# Edits to a helical minibinder against Rpo4

The site on Rpo4, a DNA-directed RNA polymerase subunit from Candidatus Micrarchaeota, posed a problem of mixed chemistry. Aliphatic and aromatic side chains on its helices lay among charged groups and exposed loop backbone, so a binder had to cover nonpolar surface while accommodating polar neighbors. The starting design was a 70-residue minibinder that met this site with two helices. All structures and binding effects described here, however plausible, were computed rather than measured.

Target sequence: MIDKAVRSNRPATLAEVAEILEKRKEEGELGFEQQTTLAYATKYAKLSKKKAAELMEELQKKDKIKPAVAAKIADILPKNSDQIRLIFANERYSLSSAEIEEVLKIVEKYRK

Starting binder sequence: GISKEEKLAELELDISLLKTALEHLSMNIKQFQVDKNADKEKFEELKSFFKLISKYFKRSLEEYYKLKSQ

Every edit was made in the binder. Each trial was built on and compared with the reference, the best design up to that point.

## Trial 1: A9V+L17F

In the first helix, A9 had no persistent target contact, while L17 lay against target V17, I20 and L21. For the A9V+L17F variant, predicted affinity held steady, and the reference was retained. V9 only grazed target K4 and R7, and F17 kept the partners of the leucine. This nonpolar patch apparently had room for a ring but offered it no advantage.

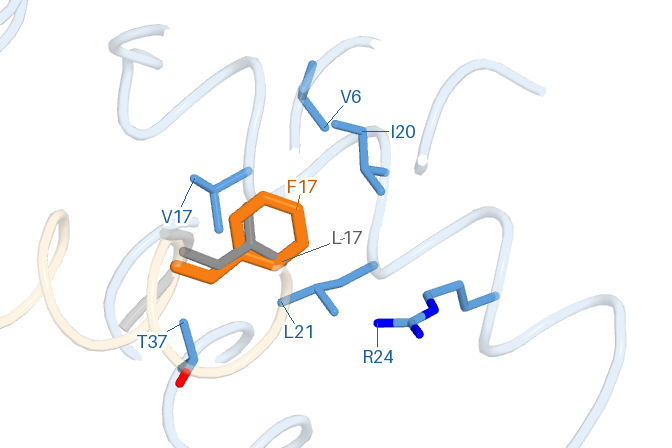
L17F beside target V17, I20 and L21, with the old side chain in gray, the new one in orange and target residues in blue. These views use one predicted model apiece and draw its polar contacts as dashes; only those that persist from model to model count as bonds in the text.

## Trial 2: Q31I

Q31, late in the first helix, made only marginal contact with target Q83 and L86. When Q31I was introduced, predicted binding improved, and the variant became the reference. I31 settled against target I76 and Q83, probably because a branched hydrocarbon suited this partly nonpolar surface better than an amide. Elsewhere, binder K30 drew away from target L86, while binder A9, L13 and I15 gained contacts with the loop bearing target A5 and R7.

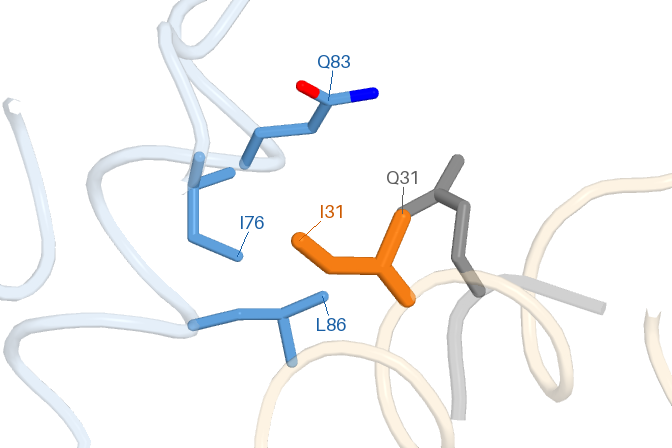
Q31I with target I76, Q83 and L86.

## Trial 3: A21F

A21, midway along the first helix, lay just within reach of target L14, T37 and Y40. Introducing A21F caused a large drop in predicted affinity, and the edit was discarded. The ring reached target L14, V17, T37 and A41, but binder A9, L13 and S16 lost interactions with target R7. The ring was probably too bulky for this central position and shifted the helix, at a cost its new contacts could not repay.

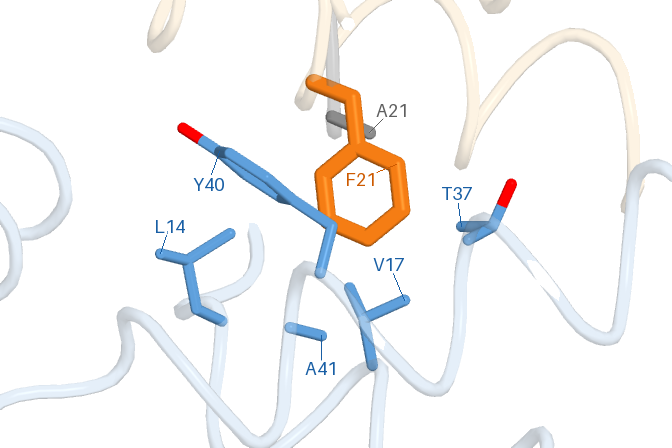
A21F among target L14, V17, T37, Y40 and A41.

## Trial 4: H24S+E45D

H24 touched target L14, K72 and D75 and formed hydrogen bonds to D75 and the backbone of target A12. E45, in the second helix, made a salt bridge to target K43 and a hydrogen bond to target Y44. With H24S+E45D installed, the binder was predicted to be superior, and it became the reference.

S24 stayed against target L14 and now hydrogen-bonded to target Y40, while D45 preserved both polar interactions of the glutamate. Binder A21 also closed on target Y40, although binder L13 left target I20. A smaller residue at 24 may have let the helix sit closer, but the edits were not tested separately.

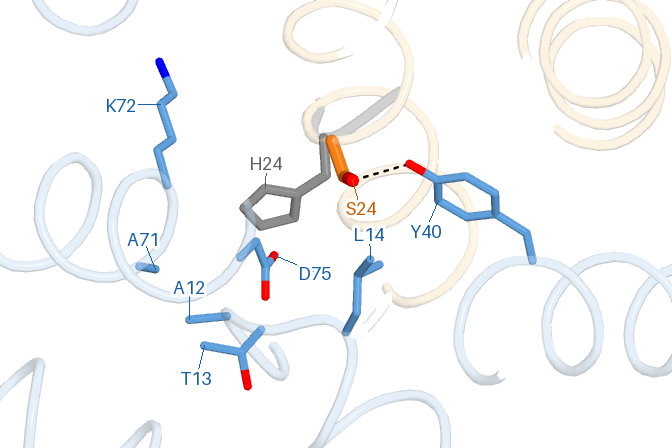
H24S with target A12, L14, Y40, K72 and D75.

## Trial 5: E12A+M27L+L61T

M27 rested on target I76, L86 and I87. E12 skirted target A5 and R7, and L61, in the second helix, skirted target I2 and A5. Set against the reference, E12A+M27L+L61T was indistinguishable in computed binding and was not kept. L27 retained target I76 and I87 and exchanged L86 for K72, A12 brushed target V6, and T61 disengaged. Several contacts with the target's N-terminal loop also lapsed. Leucine seemed an adequate nonpolar substitute at 27.

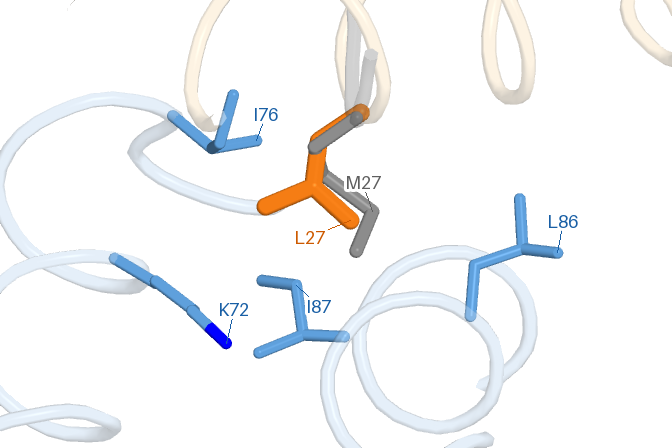
M27L with target K72, I76, L86 and I87.

## Trial 6: D14S+K19S+L61T

D14 formed a salt bridge with target R24 and a hydrogen bond with target Q34. K19 leaned on target V6, and L61 was marginally near target I2 and A5. The affinity of D14S+K19S+L61T was estimated to be close to that of the reference, which stayed. S14 and S19 only grazed target Q34 and R10, respectively, and T61 made no lasting contact. Binder E10 took over the bridge to target R24, which may have offset the loss of the aspartate.

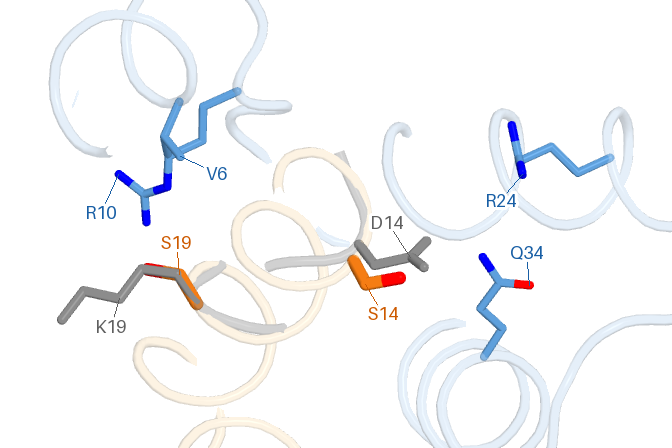
D14S and K19S with target V6, R10, R24 and Q34.

## Trial 7: L25I

L25 lay against target Y40 and shared a backbone hydrogen bond with it. For the L25I variant, predicted affinity was essentially unchanged, and leucine was retained. I25 reproduced both interactions, suggesting that either isomer could cover the tyrosine.

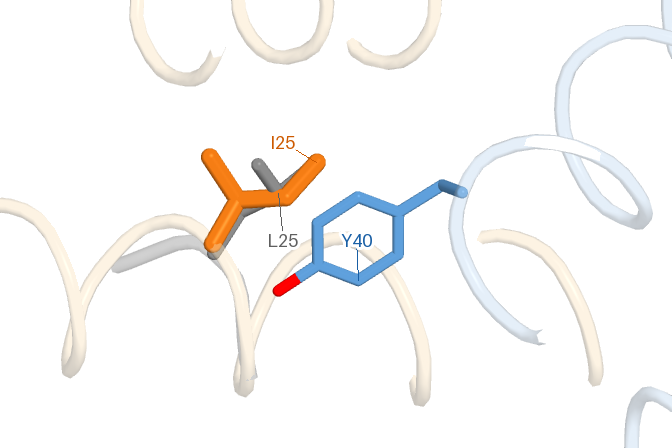
L25I beside target Y40.

## Trial 8: T20V+A38I

T20 hydrogen-bonded to target R10 and the backbone of target P11, and touched target A12, T13 and V17. A38, in the binder's loop, had no regular partner. When T20V+A38I was introduced, modelled binding stayed level, and neither edit was adopted. V20 lost the hydrogen bonds but still met target A12 and V17, while I38 remained unengaged. Valine resembles threonine in shape, so fit may have mattered more here than the hydroxyl.

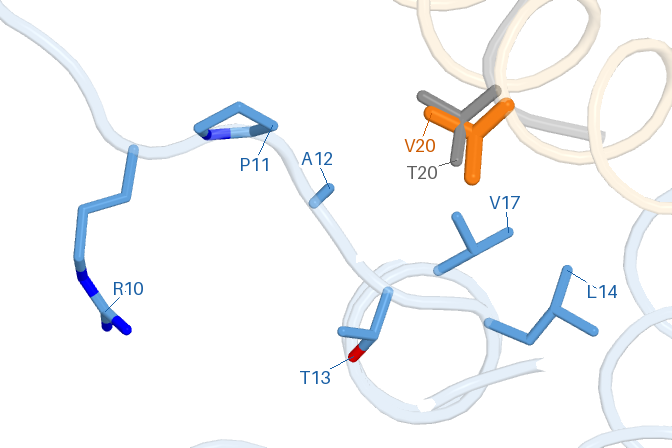
T20V with target R10, P11, A12, T13 and V17.

## Trial 9: L18I

L18, in the first helix, made only glancing contact with target T37. Introducing L18I left predicted affinity unchanged, and the reference stood. I18 was equally distant, as might be expected of an isomer with no extra reach.

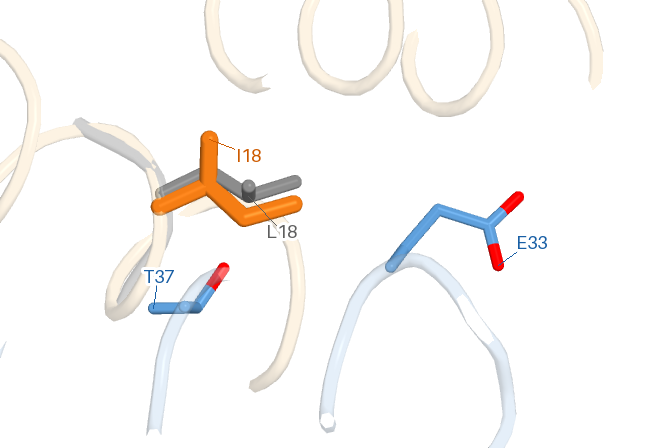
L18I near target E33 and T37.

## Trial 10: L13F+I15V+E23R

L13 lay along target R7 and R24, I15 touched target A5, and E23 formed a salt bridge with target R10. With L13F+I15V+E23R installed, the binder was predicted to be equivalent, and the edits were dropped.

F13 met target I20, L21 and R24, whereas V15 lost its partner. R23 touched target K72, bridged to target D75 and hydrogen-bonded to the backbone of target A12. Binder E10 replaced D14 as the partner of target R24. Gains and losses may have cancelled, and either charge at 23 could find a complement nearby.

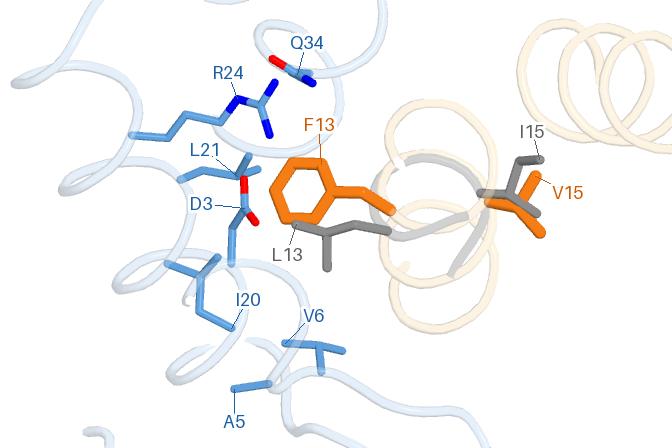
L13F and I15V with target A5, I20, L21 and R24.

## Trial 11: L18M+S24V+L46I

L18 scarcely reached target T37, S24 touched target L14 and hydrogen-bonded to target Y40, and L46 rested on target Y44. Set against the reference, L18M+S24V+L46I was superior in computed binding and replaced it.

The longer M18 reached target E33, V24 lay against target L14, K72 and D75, and I46 stayed on target Y44. Binder E23 gained a salt bridge to target K72, and binder M27 gained contact with that lysine while leaving target L86. Hydrogen bonds to target Y40 from binder positions 24, 25 and 28 disappeared. Better nonpolar fit plausibly outweighed them, although no single edit could be credited.

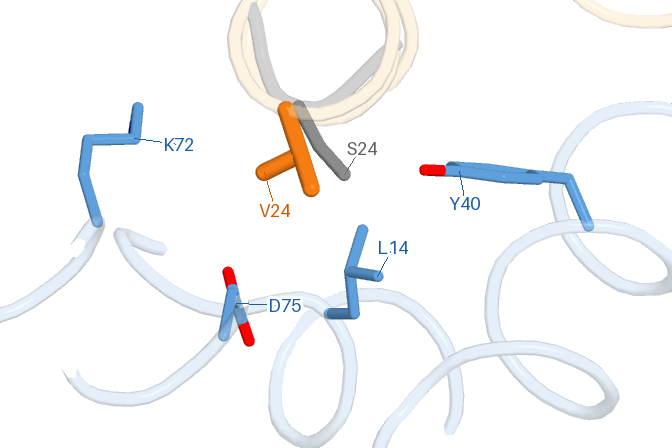
S24V with target L14, Y40, K72 and D75.

## Trial 12: E12A+T20V+E23T

E12 now formed a salt bridge with target R7, and E23 with target R10 and K72. T20 touched target A12, T13 and V17 and hydrogen-bonded to the backbone of target P11. The affinity of E12A+T20V+E23T was estimated to match that of the reference, which was kept. A12 disengaged, V20 held target A12 and V17, and T23 still touched target K72. The lost salt bridges apparently contributed little net energy, as is common where water competes for charges.

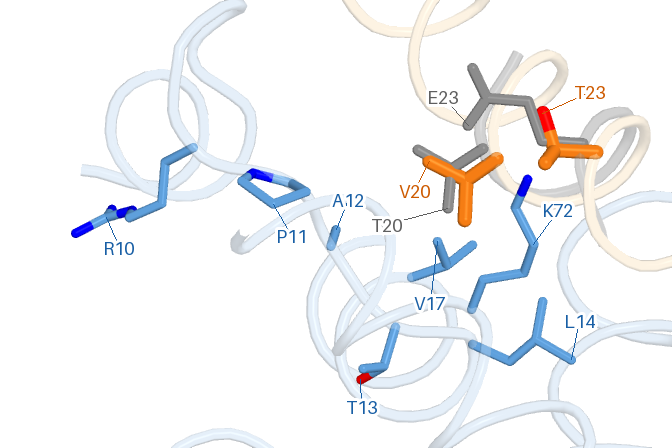
T20V and E23T with target R10, P11, A12, V17 and K72.

## Trial 13: L13R

L13 again lay along target R7 and R24. For the L13R variant, predicted affinity held steady, and the edit was not carried forward. R13 stayed against target R7, placing its positive charge near both target arginines, and binder E23 and V24 lost contact with target K72. The contacts did not explain why no penalty appeared.

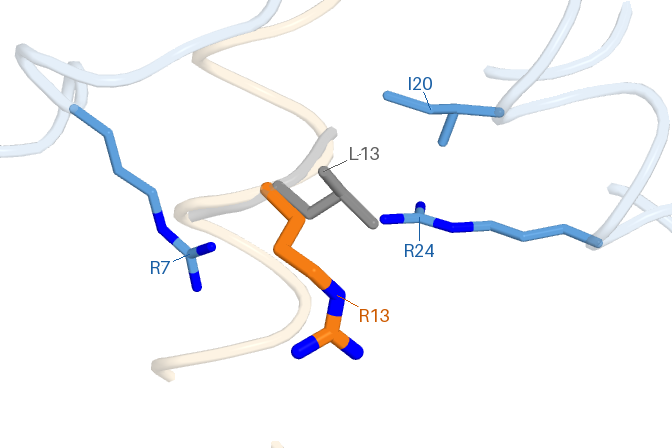
L13R with target R7, I20 and R24.

## Trial 14: I15M+F49L

I15 touched target A5, while F49, in the second helix, spanned target T36, A39, Y40 and Y44. When I15M+F49L was introduced, predicted binding was weakened, and the variant was discarded.

L49 kept only target Y40, M15 merely brushed target A5 and V6, and binder A9 and S16 lost hydrogen bonds to target R7. Those bonds and the A5 contact had also lapsed in trial 12 without a predicted penalty. Loss of the broad aromatic ring was therefore the likelier cause, although F49L was not tested alone.

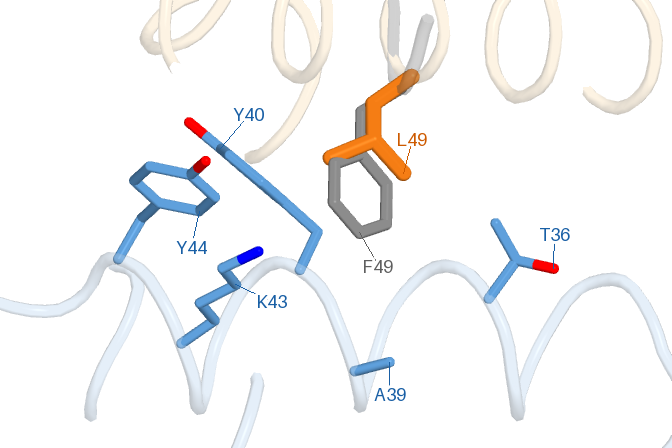
F49L with target T36, A39, Y40 and Y44.

## Trial 15: L13M+I46V

L13 contacted target R7 and R24, and I46 contacted target Y44. Introducing L13M+I46V left predicted affinity about the same, so the reference stood. M13 retained only target R7, V46 stayed on target Y44, and binder M27 left target K72. Position 13 again seemed permissive, and a shorter branched chain appeared sufficient at 46.

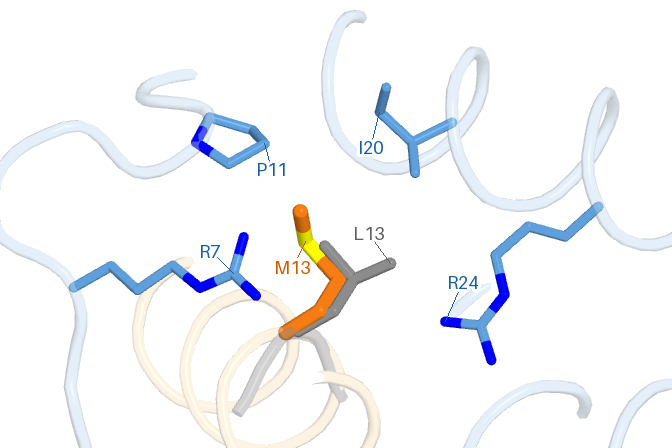
L13M with target R7, P11, I20 and R24.

## Trial 16: S60A

S60, in the second helix, only grazed target E33. With S60A installed, the binder was predicted to be equivalent, and serine was retained. A60 had no persistent partner, suggesting that the hydroxyl had added little.

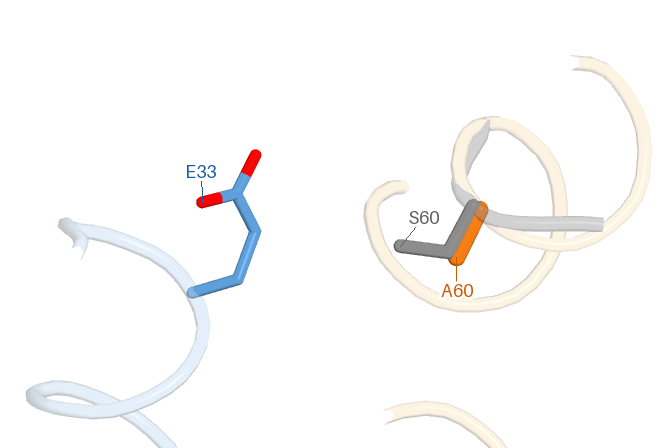
S60A near target E33.

## Trial 17: I15L+E23M+L25M

I15 touched target A5, E23 bridged to target R10 and K72, and L25 covered target Y40. Set against the reference, I15L+E23M+L25M was indistinguishable in computed binding and was not adopted. L15 and M25 kept their predecessors' partners, while M23 only brushed target R10. Binder L13 and M27 regained target I20 and L86, and several loop contacts lapsed. The charge at 23 again appeared dispensable.

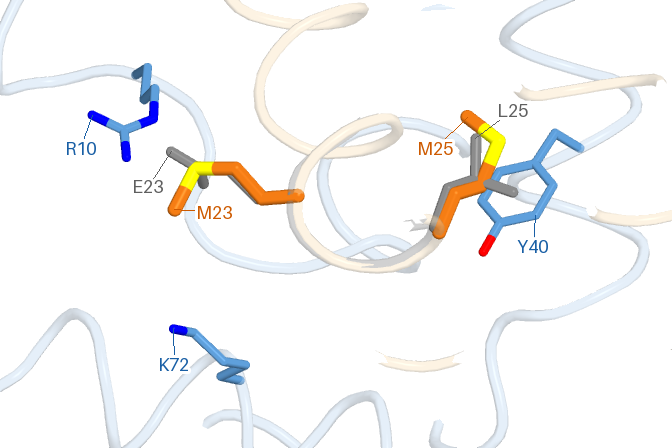
E23M and L25M with target R10, Y40 and K72.

## Trial 18: K30I+V34W

At the end of the first helix, K30 was marginally near target L86 and N90, and V34 near target L86. The affinity of K30I+V34W was estimated to be close to that of the reference, which was retained. I30 settled on target L86, but W34 found no lasting partner. Added hydrophobic bulk seemed to offer little at this edge.

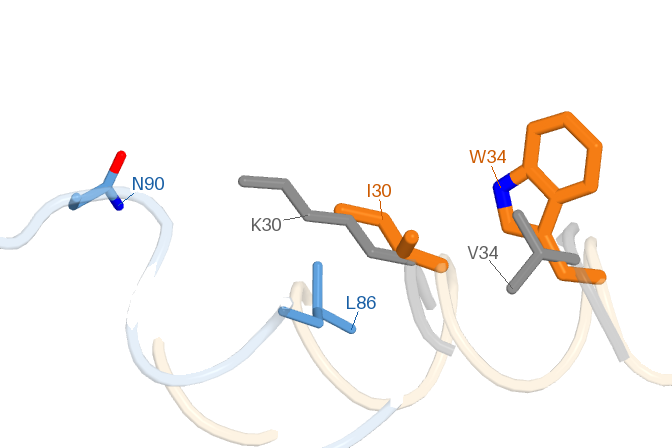
K30I and V34W with target L86 and N90.

## The final design

The best design was the reference established in trial 11, which differed from the start by L18M+H24V+Q31I+E45D+L46I. Its predicted binding was far better than that of the starting design, and its interface was modelled with confidence.

Final binder sequence: GISKEEKLAELELDISLMKTALEVLSMNIKIFQVDKNADKEKFEDIKSFFKLISKYFKRSLEEYYKLKSQ

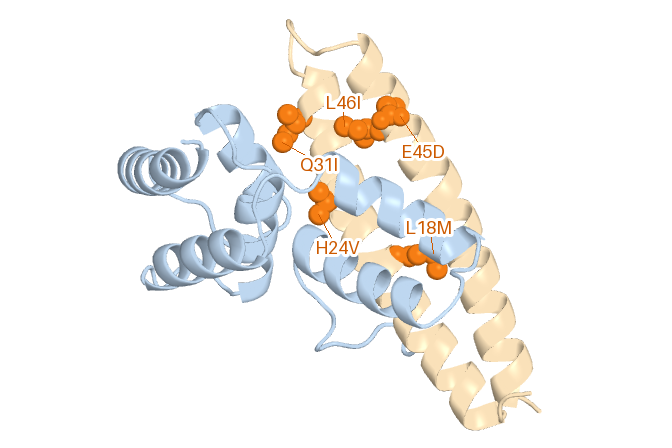
The final complex, with the target in pale blue, the binder in pale orange and side chains that differ from the start as orange spheres.

## What the predictions favored at this site

Along the binder's first helix, the predictions favored nonpolar side chains matched to the available space. These were leucine or phenylalanine at 17 against target V17, I20 and L21, alanine at 21, an aliphatic residue at 25 on target Y40, and methionine or leucine at 27. Isoleucine at 31, beside target Q83, gave the only predicted gain traceable to one edit. Compact valine at 24, against target L14, and methionine at 18, reaching target E33, belonged to a favorable combination.

On the second helix, they favored phenylalanine at 49 across target T36, A39, Y40 and Y44, with a branched aliphatic residue at 46 and an acid at 45 facing target K43. Binder L52, I53 and Y56 extended the interface over target T36 and toward F32, but were never varied.

The predictions argued most strongly against a bulky ring at 21 and, less directly, against shrinking the ring at 49. They were largely indifferent to the salt bridges from binder positions 12, 14 and 23 and to extra bulk at the edges, favoring a close fit at the center over a longer list of contacts.